Side-chain replacements in a minibinder against the ATP synthase gamma chain

The target is the gamma chain of ATP synthase from a Deltaproteobacteria bacterium, or possibly one domain of that chain.

Target sequence: MLNLKILRRRIASVKSTQQITRAMYMVAAARLRRAQERILSARPYADKMREVVESLYLRAERPYHPLFAKRELRRVELFLISTDRGLCGSYNQNLFRRVERFLKEGEGKYEEVSLCILGRKGWDYFRRRIPDRIKRTYVEKFRVLDYGVAQTLAKELMEDFLKEEVDGVFLAYNFFRSPVIQRPTIVQLLPLEAPEPEPGLYPVEHLYEPSPMEIFSELLPRFVEVQVYRALLEHVAGEFGARMTAMDNATKNAQELIDKLTLLYNKARQASITKEVIEIATGAEALKQR

The site is mostly helical, with a nearby loop, and mixes hydrophobic side chains with positively charged ones. The binder, 81 residues long, meets it with an N-terminal loop and two helices.

Starting binder sequence: GSEDDDFFEDFEEITDEELEVLLKIHEAHSIALHSLAMVDDPKTSPEDRPYYAEQLSNALDEQADLVEELQRLVAEKRRRQ

Predicted starting complex, target first:
Amino acid sequence: MLNLKILRRRIASVKSTQQITRAMYMVAAARLRRAQERILSARPYADKMREVVESLYLRAERPYHPLFAKRELRRVELFLISTDRGLCGSYNQNLFRRVERFLKEGEGKYEEVSLCILGRKGWDYFRRRIPDRIKRTYVEKFRVLDYGVAQTLAKELMEDFLKEEVDGVFLAYNFFRSPVIQRPTIVQLLPLEAPEPEPGLYPVEHLYEPSPMEIFSELLPRFVEVQVYRALLEHVAGEFGARMTAMDNATKNAQELIDKLTLLYNKARQASITKEVIEIATGAEALKQR
Amino acid sequence: GSEDDDFFEDFEEITDEELEVLLKIHEAHSIALHSLAMVDDPKTSPEDRPYYAEQLSNALDEQADLVEELQRLVAEKRRRQ
Repeated sequence: MLNLKILRRRIASVKSTQQITRAMYMVAAARLRRAQERILSARPYADKMREVVESLYLRAERPYHPLFAKRELRRVELFLISTDRGLCGSYNQNLFRRVERFLKEGEGKYEEVSLCILGRKGWDYFRRRIPDRIKRTYVEKFRVLDYGVAQTLAKELMEDFLKEEVDGVFLAYNFFRSPVIQRPTIVQLLPLEAPEPEPGLYPVEHLYEPSPMEIFSELLPRFVEVQVYRALLEHVAGEFGARMTAMDNATKNAQELIDKLTLLYNKARQASITKEVIEIATGAEALKQR
Repeated sequence: GSEDDDFFEDFEEITDEELEVLLKIHEAHSIALHSLAMVDDPKTSPEDRPYYAEQLSNALDEQADLVEELQRLVAEKRRRQ
């Protein structure tokens, strides 16, 4: 059962695995750093866009755009952002359970909830559970989740809403807090929520050309694109943070296994050496008996 | 060292096949750790100890085969690049 040569080979193979998981940790860490830089570089633009949109809304005498059109939420579309690749711990499962809770809480609140799914893991999970609710999928469709992808996805989501195929659109994604904390989050993307007035702010629409509403109509699709893009960036950072943590755990497990198997090997080797010494002495005794 | 850099470069573009094999390796390591703990536990009955010893042996054999598969996948990826 226990063979010292085999056990030694098994220790070597576990050490080989440990080197691989350590390398994958470094790759995930580097990609996480790049994702965090993208989040930070996008923040000034996102913040300014929100500020401008809110200012234009509050300065308009009668602000209106179809993207603000509130209807009873009878038909809801949920855009799920999941990974194409695994080995990111509970990253996807935590999100899928949050989505399942949303669906359960929605029984009797919404007449219909449909899913649009980014990522193979989300598609694999929900096609076995609620295949009739899946409206669209993007499985391994995008190599890099850049702003162009956000524009494409936002356009499709806005079209569904503006054509009144759905009354509301939500995003389901993991909000990036840190490499070890990703928070499953569901937020309303559409209709857009009107900002609340601040005391003392006056409409000054007639002082500008083009009017605030003309600028507003140009900016609102961009604003939606930015919200989708932020969710995608949070997701990319979260995925690599979760994978980094998973690789660190795998490396630690491999080290623990190496340590324990090395101890077992040394015990067995000493027992084997002792047996060989006894056999030599016994063989010498047998030769004397002749 | 330079061997660490080589492994880093090999995994710049991690494939789904590589990740799936790594997941199976990680599961086998977890089984091996549990089996070894049960074999060493003085509360483990004499009837159960051989079961856990066999489970440990099987987990170590499986992970070794998966490591070889992973190395083949990495080598194939390197040739395509």

All structures and binding effects described here are computed predictions, not measurements. Each candidate is made from the best design so far, the incumbent, and compared with it. Replacements always refer to the binder.

1. What verdict would you give D6F for binding the target? Result: Favourable; predicted binding goes up. In the binder's loop, D6 has no steady partner, whereas F6 lies against target Q19 and I20 and makes a backbone hydrogen bond to Q19. The ring probably covers this patch better than a small, charged group can. Binder H29 also gains contacts with target A250 and A254. This candidate becomes the incumbent.

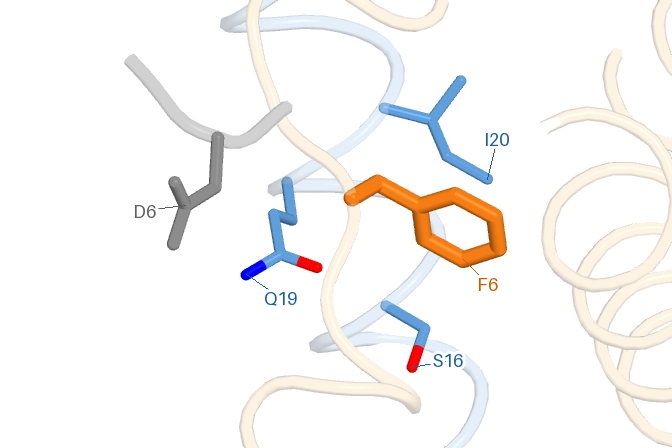
D6F near target S16, Q19 and I20, with the old binder laid onto the new pose, the old side chain gray, the new one orange and target residues blue. Each close-up shows one of several predicted models, with close polar atoms joined by dashes; the text counts only contacts that most of the models share.

2. Say we engineer F6Y and L60Q into the binder. Gain, loss, or no real change? Result: A large predicted loss. No reliable bound arrangement emerges. Tyrosine adds a hydroxyl to the loop's ring, while glutamine replaces a second-helix leucine resting on target R10 and L261. Added polarity could disturb either patch, but the effects cannot be separated.

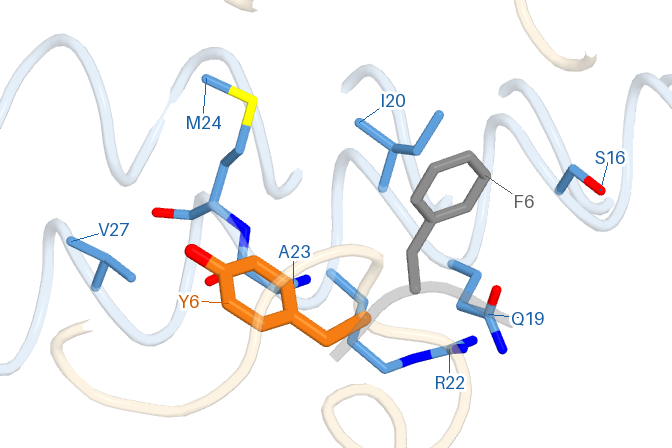
F6Y laid onto the earlier pose, near target Q19, I20 and A23.

3. Would the A64T candidate bind less well than the incumbent? Result: Yes, far less well, as modelled. On the second helix, A64 touches target R9 and makes a backbone hydrogen bond to target S13; threonine only rests against S13. Space here may be too tight for a larger side chain.

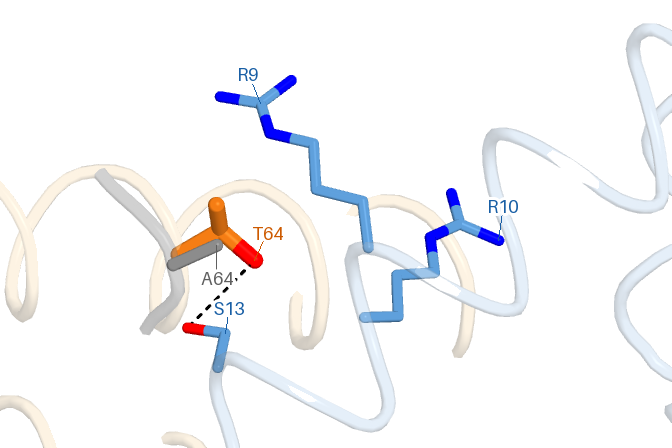
A64T beside target R9, R10 and S13.

4. Should F6D with D16S go into the affinity-maturation round? Result: Optional; predicted binding is about the same. Position 6 loses its hold on target Q19 and I20, while S16, on the first helix, settles against target R85, which D16 only grazes. The binder shifts, and its I14 gains contacts with target M24, V27 and R85. These gains may offset the missing ring, though D16S is not tested alone. The incumbent stays.

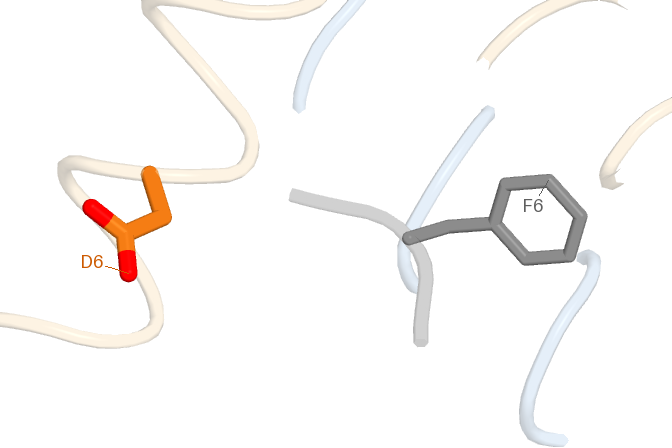
F6D with the old binder laid onto the new pose and no target residue close enough to draw.

5. What is your call on D16W with Q63N: keep, cut, or indifferent? Result: Cut; predicted binding worsens sharply. W16 reaches target R85 and R120. On the second helix, the shorter N63 keeps the hydrogen bond to target T17 but loses the packing against it, and binder F6 lets go of target Q19. Either the added bulk or the reduced reach could be responsible.

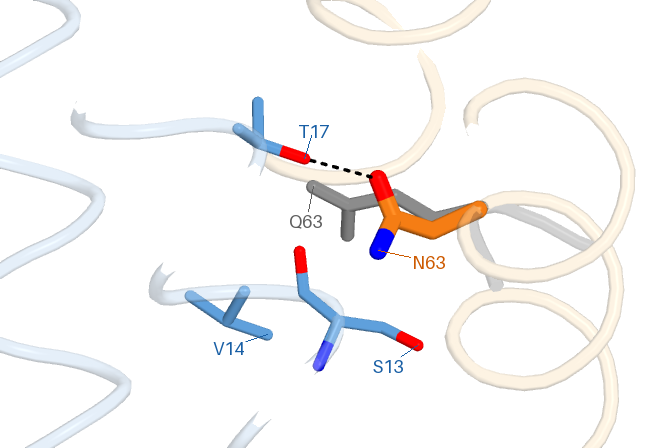
Q63N beside target S13, V14 and T17.

6. By your best estimate, does E68Q strengthen, weaken or preserve binding? Result: It weakens it greatly, by this prediction. E68, on the second helix, forms a salt bridge with target R9, while glutamine finds no lasting partner. The two side chains are similar in size, so the negative charge is probably what matters.

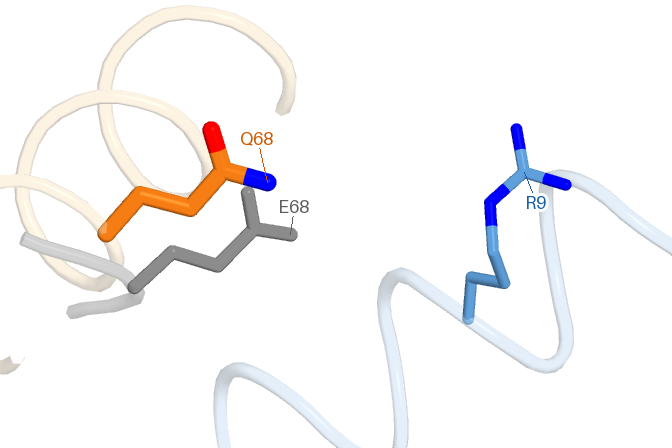
E68Q beside target R9.

7. What verdict would you give D5S? Result: Unfavourable; computed binding goes down. Loop residue D5 leans on target Q19, which serine hardly reaches, and binder F6 also loses its packing there. The aspartate may help seat this stretch of loop.

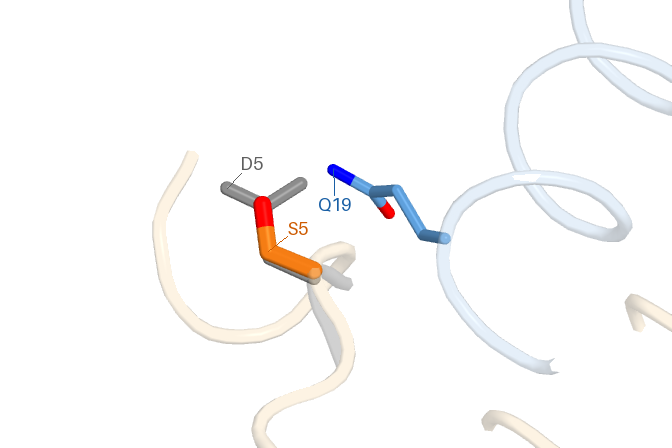
D5S beside target Q19.

8. Say we introduce L70A. Gain, loss, or no real change? Result: A predicted loss. L70 extends from the second helix to target I20, whereas alanine makes no stable contact. Shortening the side chain likely leaves this hydrophobic spot less well covered.

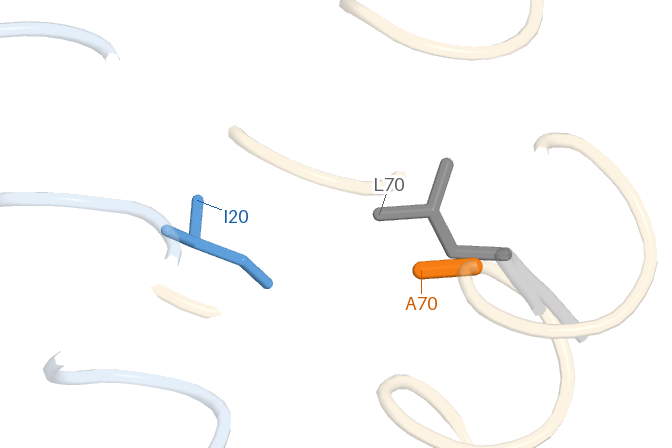
L70A beside target I20.

9. Would the F6I candidate bind less well than the incumbent? Result: Yes, it is predicted to bind far less well. Isoleucine still meets target I20 but loses both the packing and the backbone hydrogen bond at target Q19. Binder H29 also loses target A250 and A254. Hydrophobicity alone seems unable to reproduce what the flat ring offers.

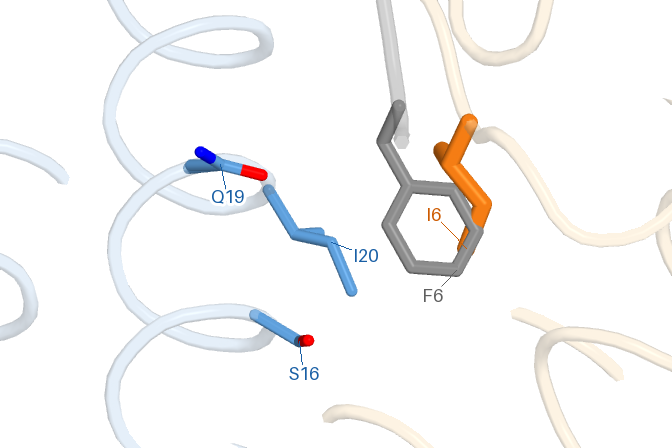
F6I beside target S16, Q19 and I20.

10. Should Q63E go into the affinity-maturation round? Result: No; it is expected to undermine binding. Glutamate retains the hydrogen bond to target T17 but no longer nestles against it. A charged group is costlier to remove from water than an amide, which may explain the decline.

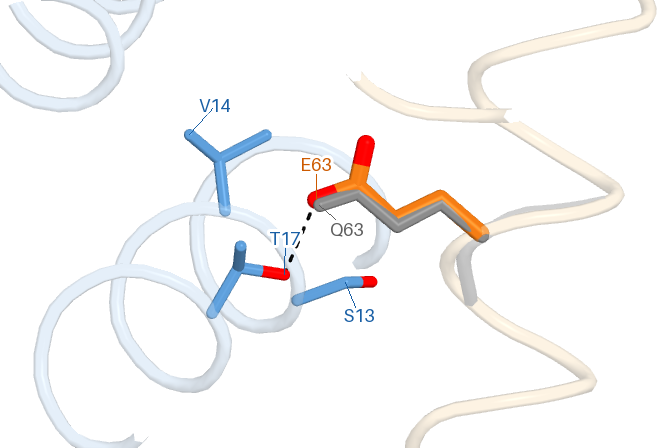
Q63E beside target S13, V14 and T17.

11. Keep, cut, or indifferent on F8H with F11L? Result: Cut; modelled binding is much worse. In the incumbent's loop, F8 covers target M26 and V27, and F11 covers target I20, A23 and M24. With a more polar ring at 8 and a smaller side chain at 11, the binder cannot be placed reliably. Lost hydrophobic coverage is a plausible cause, though neither replacement is isolated.

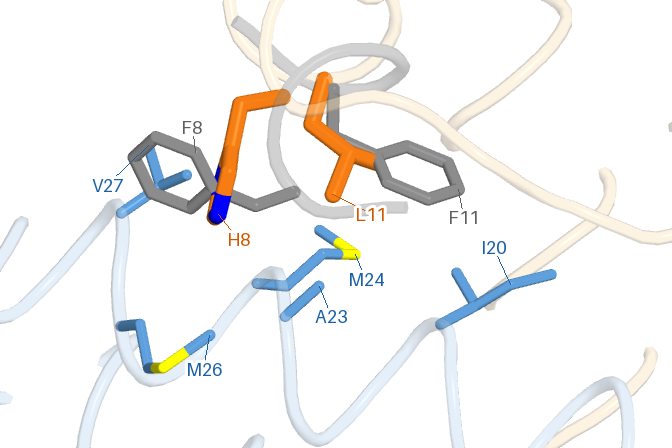
F8H and F11L near target I20, A23, M24, M26 and V27.

12. Would you estimate that L22E strengthens, weakens or preserves binding? Result: It weakens it severely, by this prediction. L22, on the first helix, sits against target M24, and the glutamate candidate has no dependable bound position. A charge is probably hard to accommodate in such nonpolar surroundings.

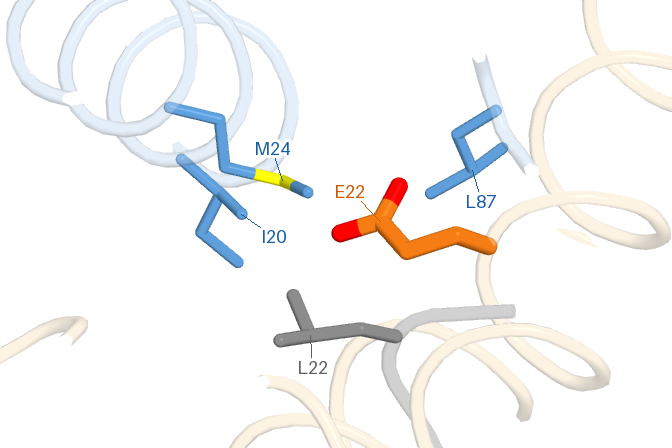
L22E among target I20, M24 and L87.

13. What verdict would you give L60R with L70K? Result: Unfavourable; predicted binding falls steeply. Positive charges replace the leucines that meet target R10 and L261 (position 60) and I20 (position 70), and no convincing complex forms. Repulsion from R10 or a buried charge near I20 could each contribute.

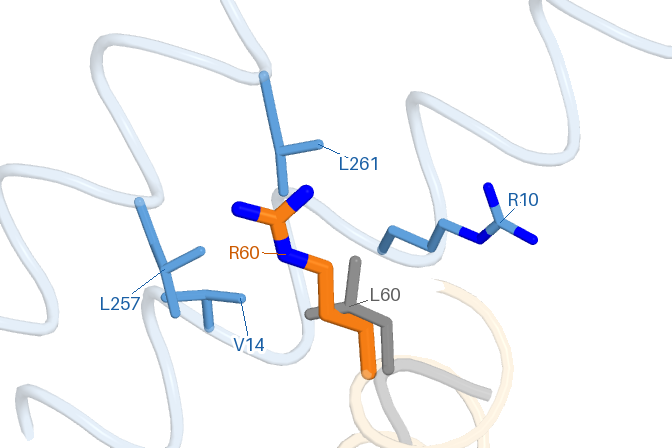
L60R laid onto the earlier pose, near target R10, V14, L257 and L261.

14. Say we engineer in A64W. Gain, loss, or no real change? Result: A large computed loss. Tryptophan touches target R9 and S13 but lacks alanine's backbone hydrogen bond to S13, and binder F6 and H29 lose hydrogen bonds too. Together with A64T, this suggests that position 64 needs to stay small.

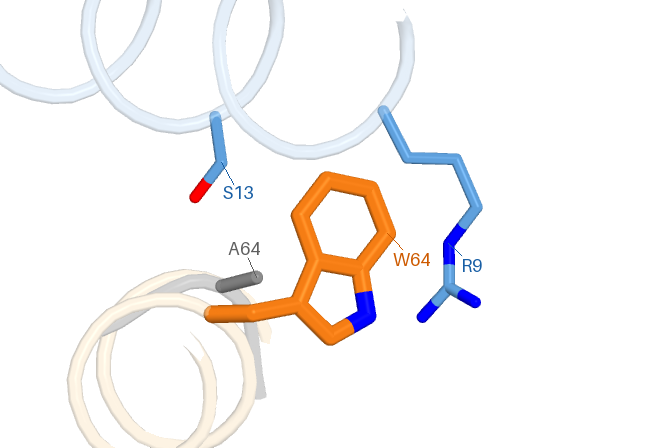
A64W beside target R9 and S13.

15. Would the L33T candidate bind less well than the incumbent? Result: No, it is predicted to bind far better. On the first helix, L33 contacts target N253 and L257; threonine keeps only N253. Elsewhere, binder I14 gains a backbone hydrogen bond to target R85, while other contacts come and go. A small polar group may suit the neighbouring asparagine, but the contacts do not explain so large a gain. The new incumbent carries D6F and L33T.

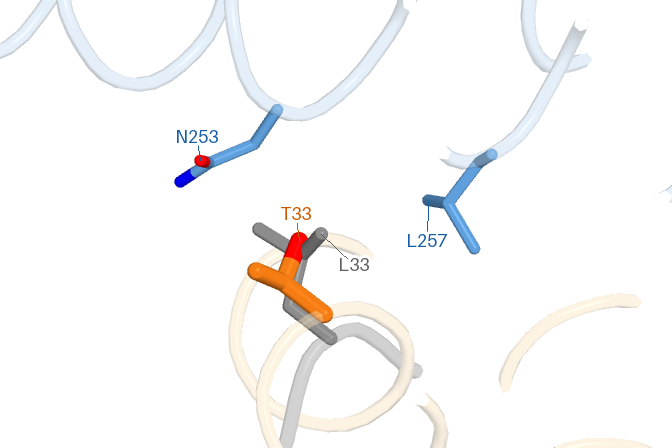
L33T beside target N253 and L257.

16. Should L19W with L23E go into the affinity-maturation round? Result: Yes; the pair boosts predicted binding. Both lie on the first helix. L19 meets only target R85, whereas W19 spans target M24, R85 and R243. E23 keeps leucine's contact with target L87, adding a hydrogen bond to the target's G86 backbone and a salt bridge to its K121. A broad ring among arginines and an acid beside lysine both plausibly help, but neither can take sole credit. Both join the incumbent.

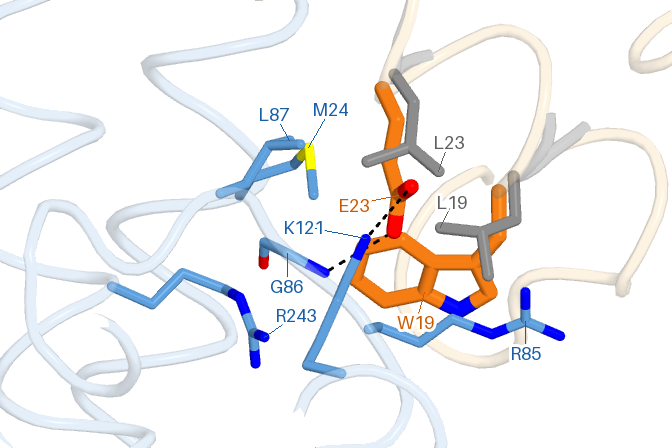
L19W and L23E among target M24, R85, G86, L87, K121 and R243.

17. What is your call on H26F: keep, cut, or indifferent? Result: Indifferent; predicted binding is essentially flat. H26, on the first helix, touches target L87, and phenylalanine also reaches target M247 and A250. The extra contact brings no evident benefit, so the incumbent keeps H26.

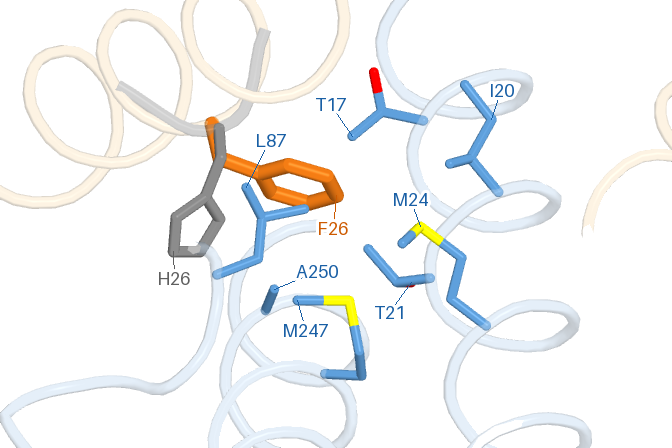
H26F near target L87, M247 and A250.

The best design overall is candidate 16, carrying D6F, L19W, L23E and L33T. It is predicted to bind far better than the start, with a confidently modelled interface.

Final binder sequence: GSEDDFFFEDFEEITDEEWEVLEKIHEAHSIATHSLAMVDDPKTSPEDRPYYAEQLSNALDEQADLVEELQRLVAEKRRRQ

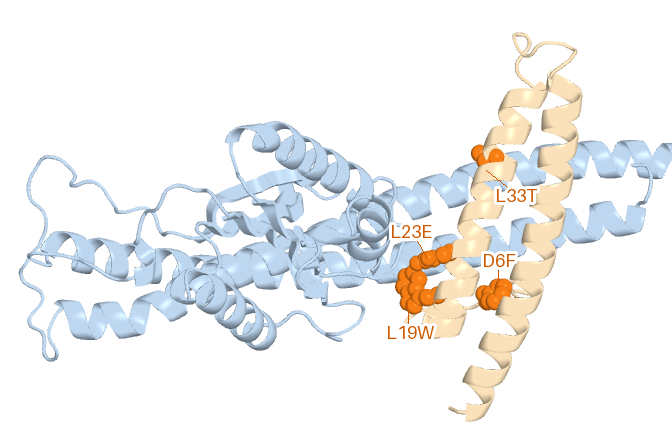
The final complex, with the target pale blue, the binder pale orange and side chains that differ from the start as orange spheres.

What does this target want from a binder? The predictions favour hydrophobic cover over the target's I20 to V27 stretch, supplied by binder F6, F8, F11, L22 and L70, with binder L60 against target R10 and L261. Phenylalanine is favoured at position 6, beside D5, although aspartate there does about as well when paired with S16.

On the first helix, they favour threonine at 33 and the combination of a large aromatic at 19 with an acid at 23, facing target R85, R243 and K121. Position 26 accepts either histidine or phenylalanine. On the second helix, they favour neutral glutamine at 63, small alanine at 64 and an acid at 68. In the final model, binder D40, D61 and D65 add salt bridges to target K260, R10 and R9, respectively, though these positions are untested.

The predictions argue against placing charges in the hydrophobic patches, enlarging position 64, trimming position 70 to alanine or neutralizing position 68.